# Designing a minibinder against a DUF309 protein

The target is a DUF309 domain-containing protein from Alphaproteobacteria, possibly one domain of a longer chain. Its binding site spans several helices and loops, mixing charged and hydrophobic side chains.

Target sequence: MRVPLPPYAYVPGRTPRHDEGRWDEVRATVKLGMDADELAASPAFTAGMAFFENGYFWEAHEVWEAVWMACPPNSAEHRFVQALIQLANAELKLAMEKPRAALRLCAIAAAHLDEAASGGAANLCGVRVAWVGDRLGACRCRITKLRENAL

Starting 71-residue minibinder: SAELRRRELRFRAYLLAKRLIEREIRRTGATDAAAIQKIIDRVLAEIDAEHPGLGEDLRRSFEDLDFFNVD

Co-folded model of the target and the binder:
């Protein structure tokens, strides 16, 4: 399944919301009983990566939730996908000009990333743990710059 | 299996509950934490009425994501 980028990212308060059922077919590509490799290869996961990389943070969170719900509870994959979702949520809060909420979400995402990586894995779901850490660092840096400019 | 069927029910209920909560927030214009929590409580109570214990299980998932925080 190929998942196109929508014509714009939904940012609450700034852009129109997409049709409510828009991601239903993408989410339905996730099946319970999929192993970690199958989940990582699912259209829901891979579309979420493409959405995130292109600034579609609401949309990334929407499709990654299905992956998150399908992960075995308390697995490294479950914690890792949770960290991805919270990173997307933090980036969304920045786009909404809510840097305090973004900072809190970055801290939550970092904690889940640390839990996911506690077993020593360098990659989870085909994604480098360090890549997520780098994105969290970039997000925090932008928050810091925003706060400095507001002074 | 019974476990797989339970997980499937939970999966579907999560997505439905989230959609219902988002619709109610938009319809009522709820903007503060207390108003949003009342909406969450109402939706999850209805799910508990249909499937005892499921609404409370979903509450933990929503709390883990902190998605409905308005700060």
């Amino acid at each position: 399944m190929r998942v196109p980028l929508p014509p714009y990212a939904y940012v609450p308060g700034r852009t129109p919301r997409h049709d409510e059922g828009r991601w239903d077919e993408v989410r339905a590509t996730v099946k319970l009983g999929m192993d970690a490799d199958e989940l990582a290869a699912s259209p829901a996961f891979t579309a979420g990566m493409a959405f995130f990389e292109n600034g579609y943070f609401w949309e990334a969170h929407e499709v990654w939730e299905a992956v998150w719900m399908a992960c075995p509870p308390n697995s490294a994959e479950h914690r890792f996908v949770q960290a991805l979702i919270q990173l997307a949520n933090a980036e969304l809060k920045l786009a909404m000009e809510k840097p305090r909420a973004a900072l809190r979400l970055c801290a939550i995402a970092a904690a889940h990333l640390d839990e996911a990586a506690s077993g020593g894995a360098a990659n989870l779901c085909g994604v480098r743990v360090a890549w997520v850490g780098d994105r969290l660092g970039a997000c925090r840096c932008r928050i810091t710059k925003l706060r400095e400019n507001a002074l | 299996s019974a476990e797989l069927r339970r997980r499937e029910l939970r999966f579907r209920a999560y997505l439905l509950a989230k959609r219902l909560i988002e619709r109610e927030i938009r319809r009522t214009g709820a903007t503060d934490a207390a108003a949003i929590q009342k909406i969450i409580d109402r939706v999850l109570a209805e799910i508990d009425a249909e499937h005892p214990g499921l609404g409370e299980d979903l509450r933990r998932s929503f709390e883990d994501l902190d998605f409905f925080n308005v700060d």

Every structure and binding outcome here is computed, not measured. Each candidate mutates the current lead, initially the starting design, and is compared with it. Residues belong to the binder unless labelled as the target's.

## Helix 1, helix 3 and the tail loop

Phe11 rests on target Leu32, Ala66 and Met69; Lys18 pairs with target Glu62 and Glu65; Leu65 lies against target Glu65, Trp68 and Ile85. Would p.Phe11Trp, p.Lys18Asn and p.Leu65Pro together be a step backward?

Prediction: Yes, binding worsens greatly, and no reliable pose emerges. Lost charge pairing or proline's disruption of helix 3 could contribute.

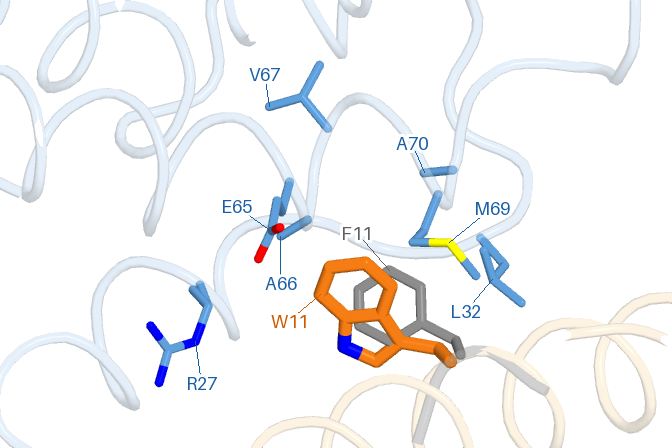
p.Phe11Trp overlaid on the earlier pose near target Leu32, Ala66 and Met69, with the old side chain gray, the new orange and target residues blue. The close-ups each come from a single predicted structure, whose polar contacts are dashed; some don't hold up in repeat predictions, and the text doesn't count them.

Arg23, in helix 1, forms a salt bridge with target Glu20. Does p.Arg23Tyr improve, impair or maintain binding?

Prediction: Likely impairs. Tyrosine finds no lasting contact, suggesting that this acidic spot suits a positive charge.

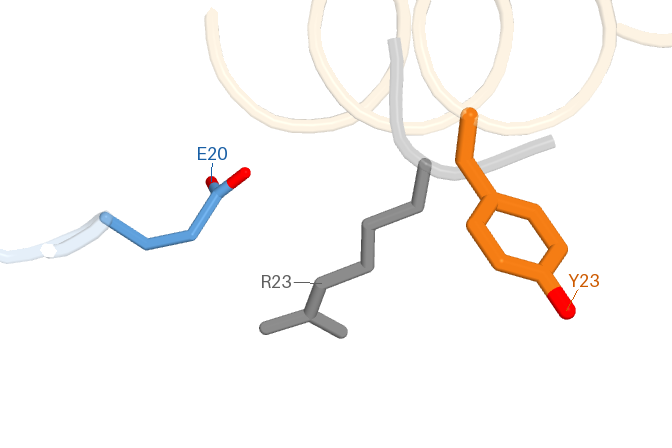
p.Arg23Tyr with target Glu20.

Asp71, ending the tail, only grazes target Lys98, Ala101 and Arg104. Does p.Asp71Asn affect binding?

Prediction: It doesn't appear to. Asn71 gains a backbone hydrogen bond with target Lys93, but helix 1 loses some contacts, perhaps offsetting it.

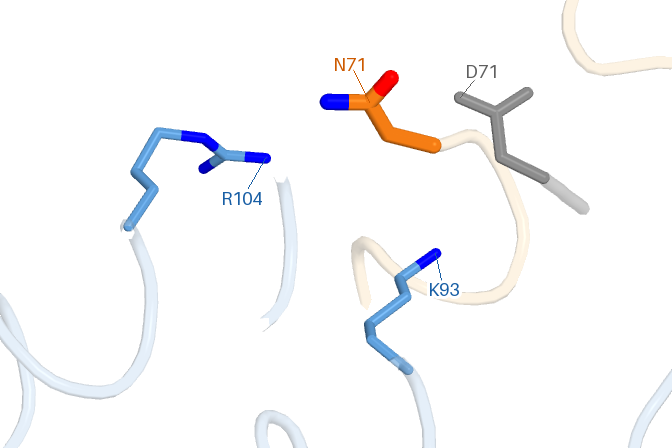
p.Asp71Asn near target Lys93 and Arg104, with the old binder overlaid on the new pose.

Asp66, also in the tail, pairs with target Arg104. Would you expect p.Asp66Gly to help engagement?

Prediction: No, engagement seems unaffected. Glycine merely brushes target Leu105, so the salt bridge looks dispensable.

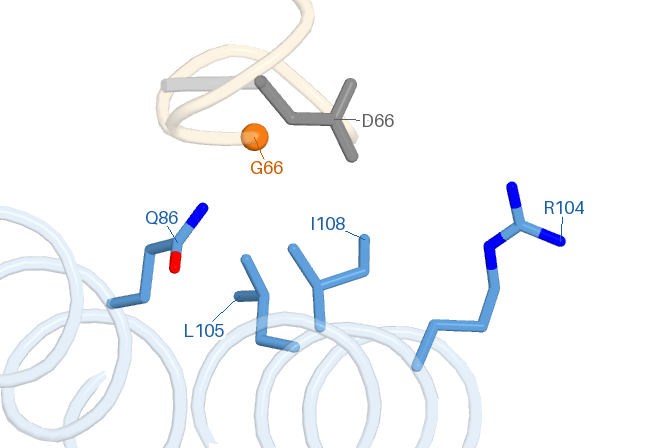
p.Asp66Gly near target Arg104 and Leu105.

Lys18 bridges target Glu62 and Glu65, while Phe67 in the tail rests on target Trp58 and His61. Would p.Lys18Ile with p.Phe67Tyr set the binder back?

Prediction: Yes, severely, leaving no dependable pose. Isoleucine cannot pair with the glutamates, a plausible cause, though the tyrosine may contribute.

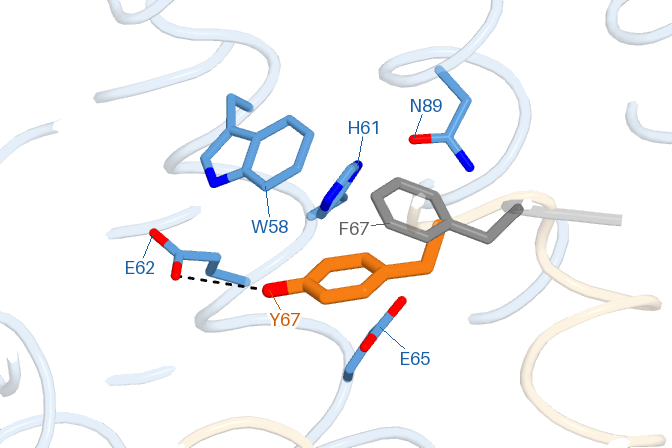
p.Phe67Tyr near target Trp58 and His61.

Leu65 nestles against target Glu65, Trp68 and Ile85. Is p.Leu65Thr likely to improve, impair or maintain binding?

Prediction: Likely impairs. Threonine keeps target Trp68 and a backbone hydrogen bond with target Gln86 but loses the other packing, probably because it is shorter and more polar.

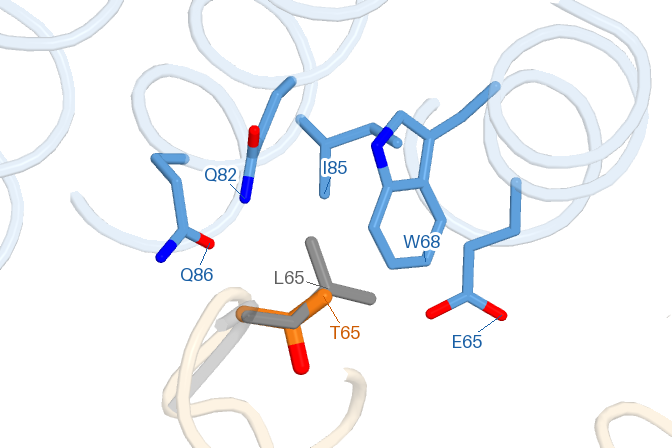
p.Leu65Thr near target Glu65, Trp68 and Ile85.

## Around target Leu32, Trp68 and Met69

Leu4 and Phe11 both touch target Leu32, and Phe11 also covers target Ala66 and Met69. Do p.Leu4Val and p.Phe11Tyr together affect binding?

Prediction: They seem to: binding weakens. Val4 hardly reaches target Leu32, and Tyr11 retains only target Ala66 and Met69. Reduced hydrophobic coverage may contribute.

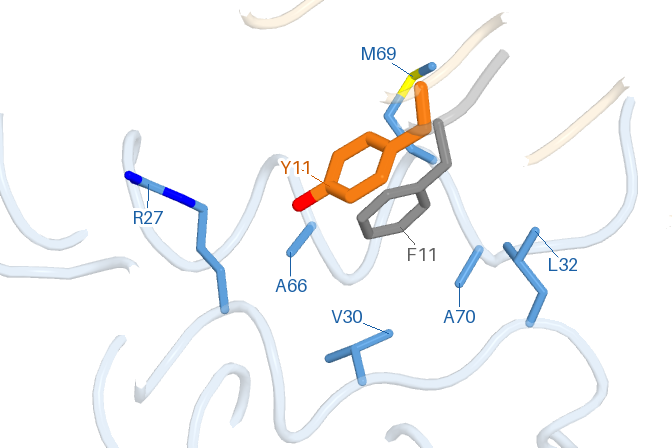
p.Phe11Tyr near target Leu32, Ala66 and Met69.

Arg7 hydrogen-bonds to the backbone of target Ala70, Phe11 covers its hydrophobic patch, and Asn69 bonds with target Lys93 and Arg104. Should p.Arg7Leu, p.Phe11Val and p.Asn69Gly help engagement?

Prediction: No, they should hinder it. Leu7 meets target Leu32 but loses the hydrogen bond, Val11 misses target Ala66, and Gly69 releases target Arg104. Any of these losses could matter.

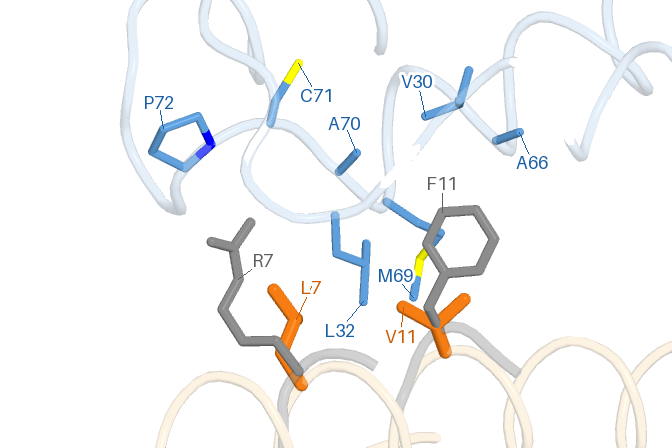
p.Phe11Val and p.Arg7Leu near target Leu32, Met69 and Ala70.

In helix 3, Ser61 touches target Trp68, and Asp64 makes backbone hydrogen bonds with target Gln82 and Gln86. Would p.Ser61Val with p.Asp64Gln be a step backward?

Prediction: No, a step forward, and this candidate becomes the current lead. Val61 contacts target Trp68 and Met69, and Gln64 also leans on that tryptophan. Fuller burial of the ring may explain the pair's gain.

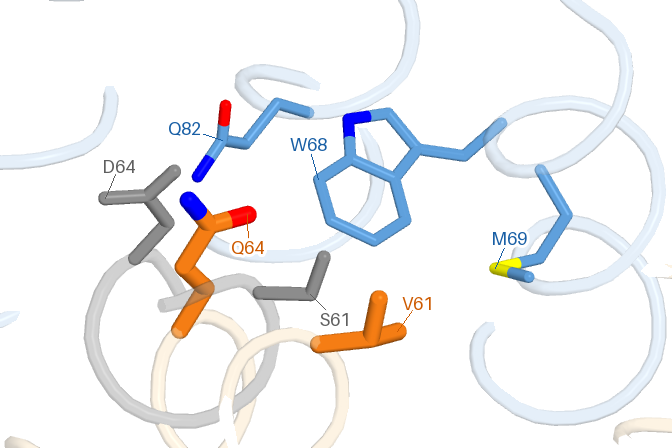
p.Asp64Gln and p.Ser61Val near target Trp68, Met69 and Gln82.

## Around target Arg27, Glu62 and Glu65

Lys18 still pairs with target Glu62 and Glu65, while Asp71 skims target Arg100, Ala101 and Arg104. Do p.Lys18His and p.Asp71Met improve, impair or maintain binding?

Prediction: They likely impair it. Met71 reaches target Arg17 and Trp58, but His18 trades the salt bridges for a hydrogen bond to target Glu62. Mostly neutral histidine is probably a poor substitute for lysine here.

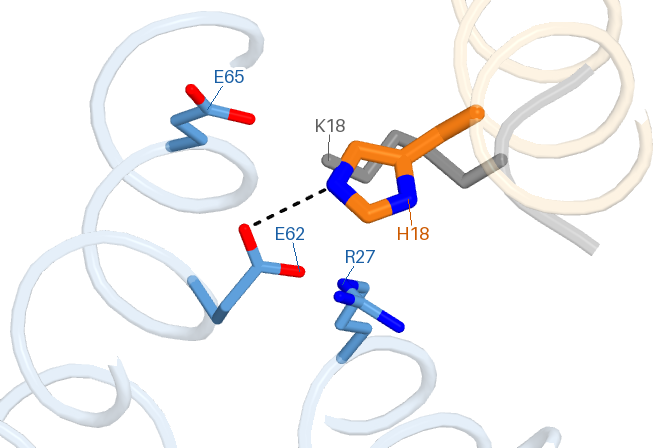
p.Lys18His near target Arg27, Glu62 and Glu65.

Glu22 now pairs with target Arg27, and Val61 and Gln64 lean on target Trp68. Do p.Glu22Phe, p.Val61Ala and p.Gln64Arg affect binding?

Prediction: They seem to: binding weakens sharply. Phe22 finds target Trp58 but forfeits the salt bridge, Ala61 scarcely reaches target Trp68, and Arg64 approaches target Arg79. Lost packing and charge repulsion may both count.

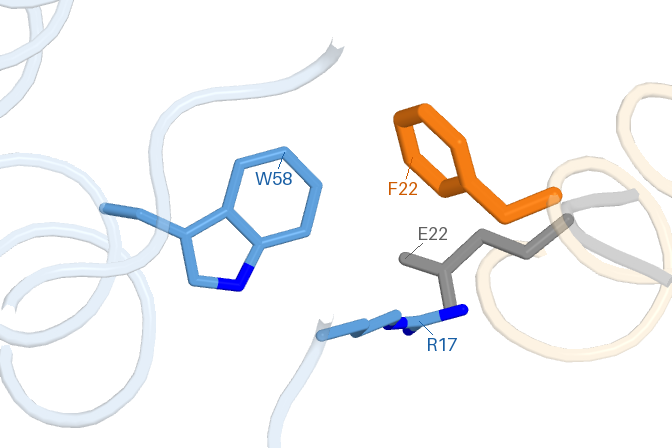
p.Glu22Phe near target Arg17 and Trp58, with the old binder overlaid on the new pose.

Tyr14 hydrogen-bonds to target Glu65 and covers target Ala66 and Met69; Arg19 pairs with target Asp24; Val61 touches target Trp68 and Met69. Would you expect p.Tyr14Arg, p.Arg19Gln and p.Val61Ile to help?

Prediction: No, they should badly hinder engagement, and no trustworthy pose results. Removing both an aromatic ring and a charge pair could explain this, though no mutation is isolated.

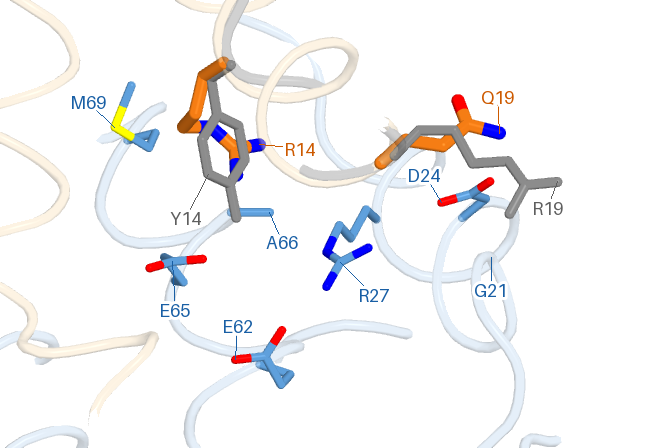
p.Tyr14Arg and p.Arg19Gln overlaid on the earlier pose near target Asp24, Glu65 and Met69.

Leu4 now lacks a stable contact, Leu15 rests on target Arg27, and Gln64 on target Trp68. Would p.Leu4Met, p.Leu15Asn and p.Gln64Met be a step backward?

Prediction: Yes, a large one. Met4 reaches target Leu32, Met64 keeps target Trp68, and Asn15 hydrogen-bonds to target Arg27. Lost nonpolar packing at position 15 is one possible cause.

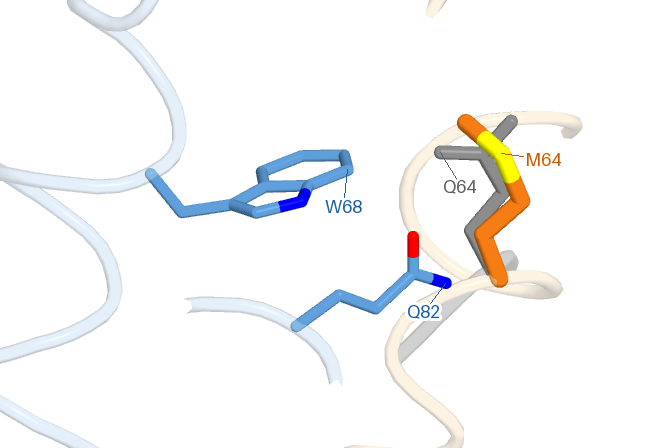
p.Gln64Met near target Trp68 and Gln82.

Leu15 touches only target Arg27. Does p.Leu15Trp alone improve, impair or maintain binding?

Prediction: Likely impairs, and heavily. Trp15 adds contacts with target Glu65 and Ala66, but Tyr14 loses target Ala66 and Glu22 switches from target Arg27 to Arg17. The bulky ring may disturb its neighbours.

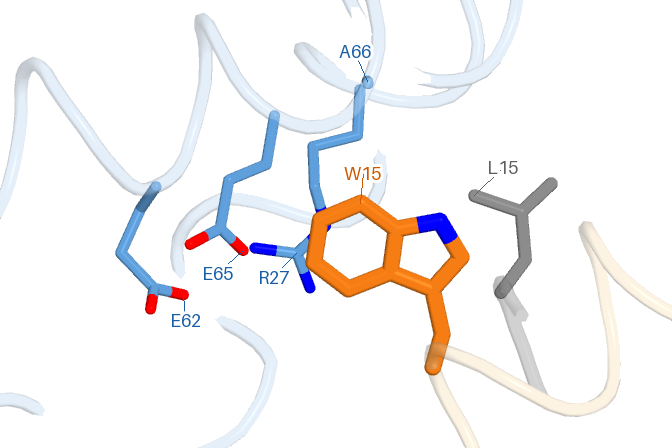
p.Leu15Trp near target Arg27, Glu65 and Ala66.

## Target His61 and the neighbouring helical surface

In the current lead, Leu15 rests on target Arg27, while Glu63 and Phe67 have no lasting target contact. Does combining p.Leu15Trp, p.Glu63Gln and p.Phe67Asp affect binding?

Prediction: It seems to: binding improves, making this the current lead. Asp67 hydrogen-bonds to target His61, despite nearby target Glu65, and Gln63 makes no stable contact. Trp15 touches the same residues as when introduced alone, so crowding cannot be the whole story. The reversal depends on one or both companion mutations, perhaps through the new hydrogen bond.

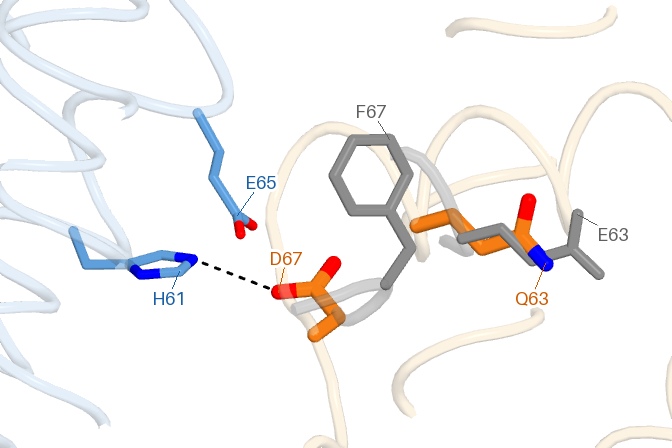
p.Phe67Asp and p.Glu63Gln with target His61 and Glu65, the old binder overlaid on the new pose.

Trp15 lies across target Arg27, Glu65 and Ala66. Would you expect p.Trp15Phe to help engagement?

Prediction: Yes, it should help, and this candidate becomes the current lead. Phenylalanine keeps those contacts, while Leu4, Phe11 and Lys18 gain packing on target Leu32, Ala66 and Glu65, respectively. The smaller ring probably lets helix 1 settle better.

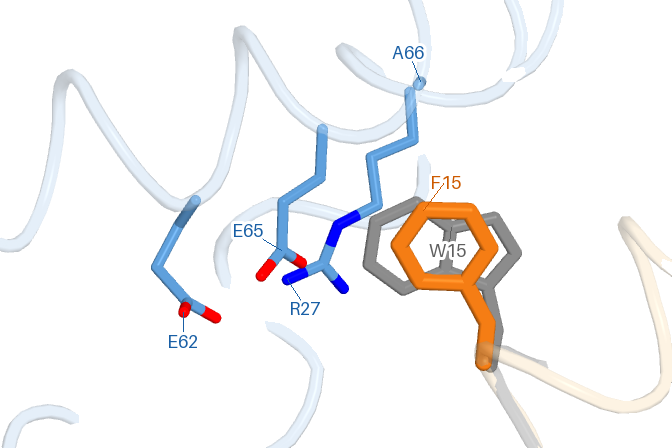
p.Trp15Phe near target Arg27, Glu65 and Ala66.

Val61 touches target Trp68, and Asp67 bonds with target His61. Would restoring the starting residues, through p.Val61Ser and p.Asp67Phe, be a step backward?

Prediction: Yes, binding worsens. Both still touch those partners, but the hydrogen bond disappears and serine offers less nonpolar surface. Either could be responsible.

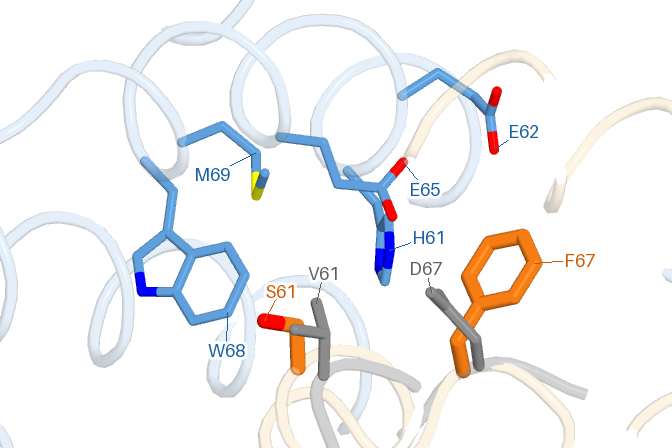
p.Asp67Phe and p.Val61Ser near target His61 and Trp68.

Phe11 covers target Leu32, Ala66 and Met69. Does p.Phe11Gln improve, impair or maintain binding?

Prediction: Likely maintains, so the current lead stays. Gln11 keeps only target Met69, but Phe15 now reaches that methionine and Arg7 hydrogen-bonds to its backbone, possibly compensating.

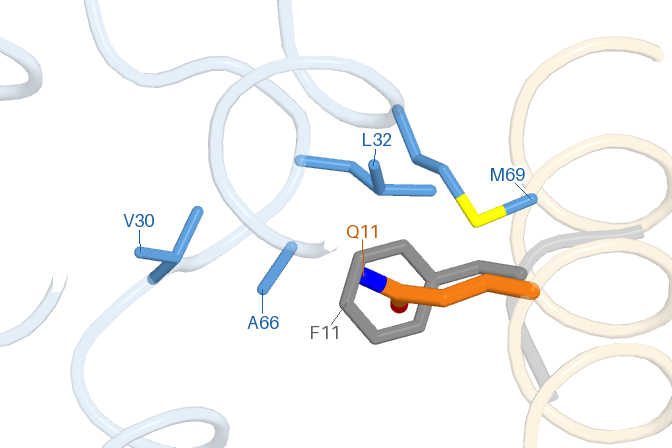
p.Phe11Gln near target Leu32, Ala66 and Met69.

## What this target wants from a binder

The best design is the p.Trp15Phe candidate, predicted to bind far better than the start, with a confidently modelled interface. Relative to the start, it carries p.Leu15Phe, p.Ser61Val, p.Glu63Gln, p.Asp64Gln and p.Phe67Asp.

Final sequence: SAELRRRELRFRAYFLAKRLIEREIRRTGATDAAAIQKIIDRVLAEIDAEHPGLGEDLRRVFQQLDDFNVD

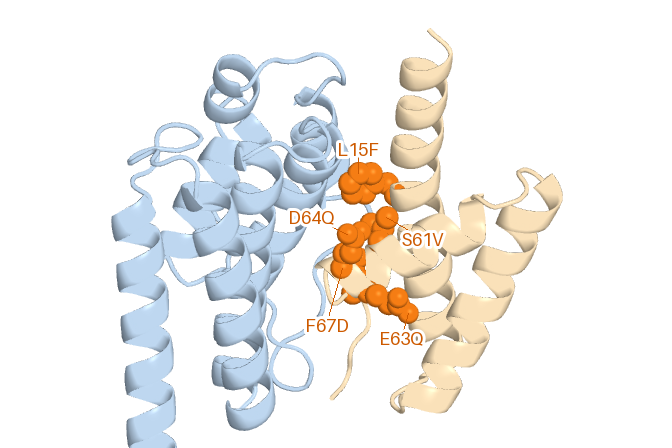
The final complex, with the target pale blue, the binder pale orange and side chains that differ from the start as orange spheres.

Along helix 1, the predictions favor positive side chains facing the target's acids: Lys18 for target Glu62 and Glu65, and Arg23 for target Glu20. They favor phenylalanine at position 15, across target Arg27, Glu65 and Ala66. Tyr14 and Arg19 appear worth keeping, although they were only changed together.

In helix 3, they favor Leu65 against target Trp68 and Ile85, with Val61 and Gln64 jointly covering the tryptophan. In the tail, they favor Asp67, a hydrogen-bond partner for target His61, introduced alongside Gln63. Gly66, Asn71 and Gln11 are each tolerated in the design where they were tried.

The predictions argue against removing the charge at position 18 or 23, placing a short polar residue at 65, or using tryptophan at 15, whose effect depends on the rest of the binder. Extra contacts alone do not guarantee better predicted binding.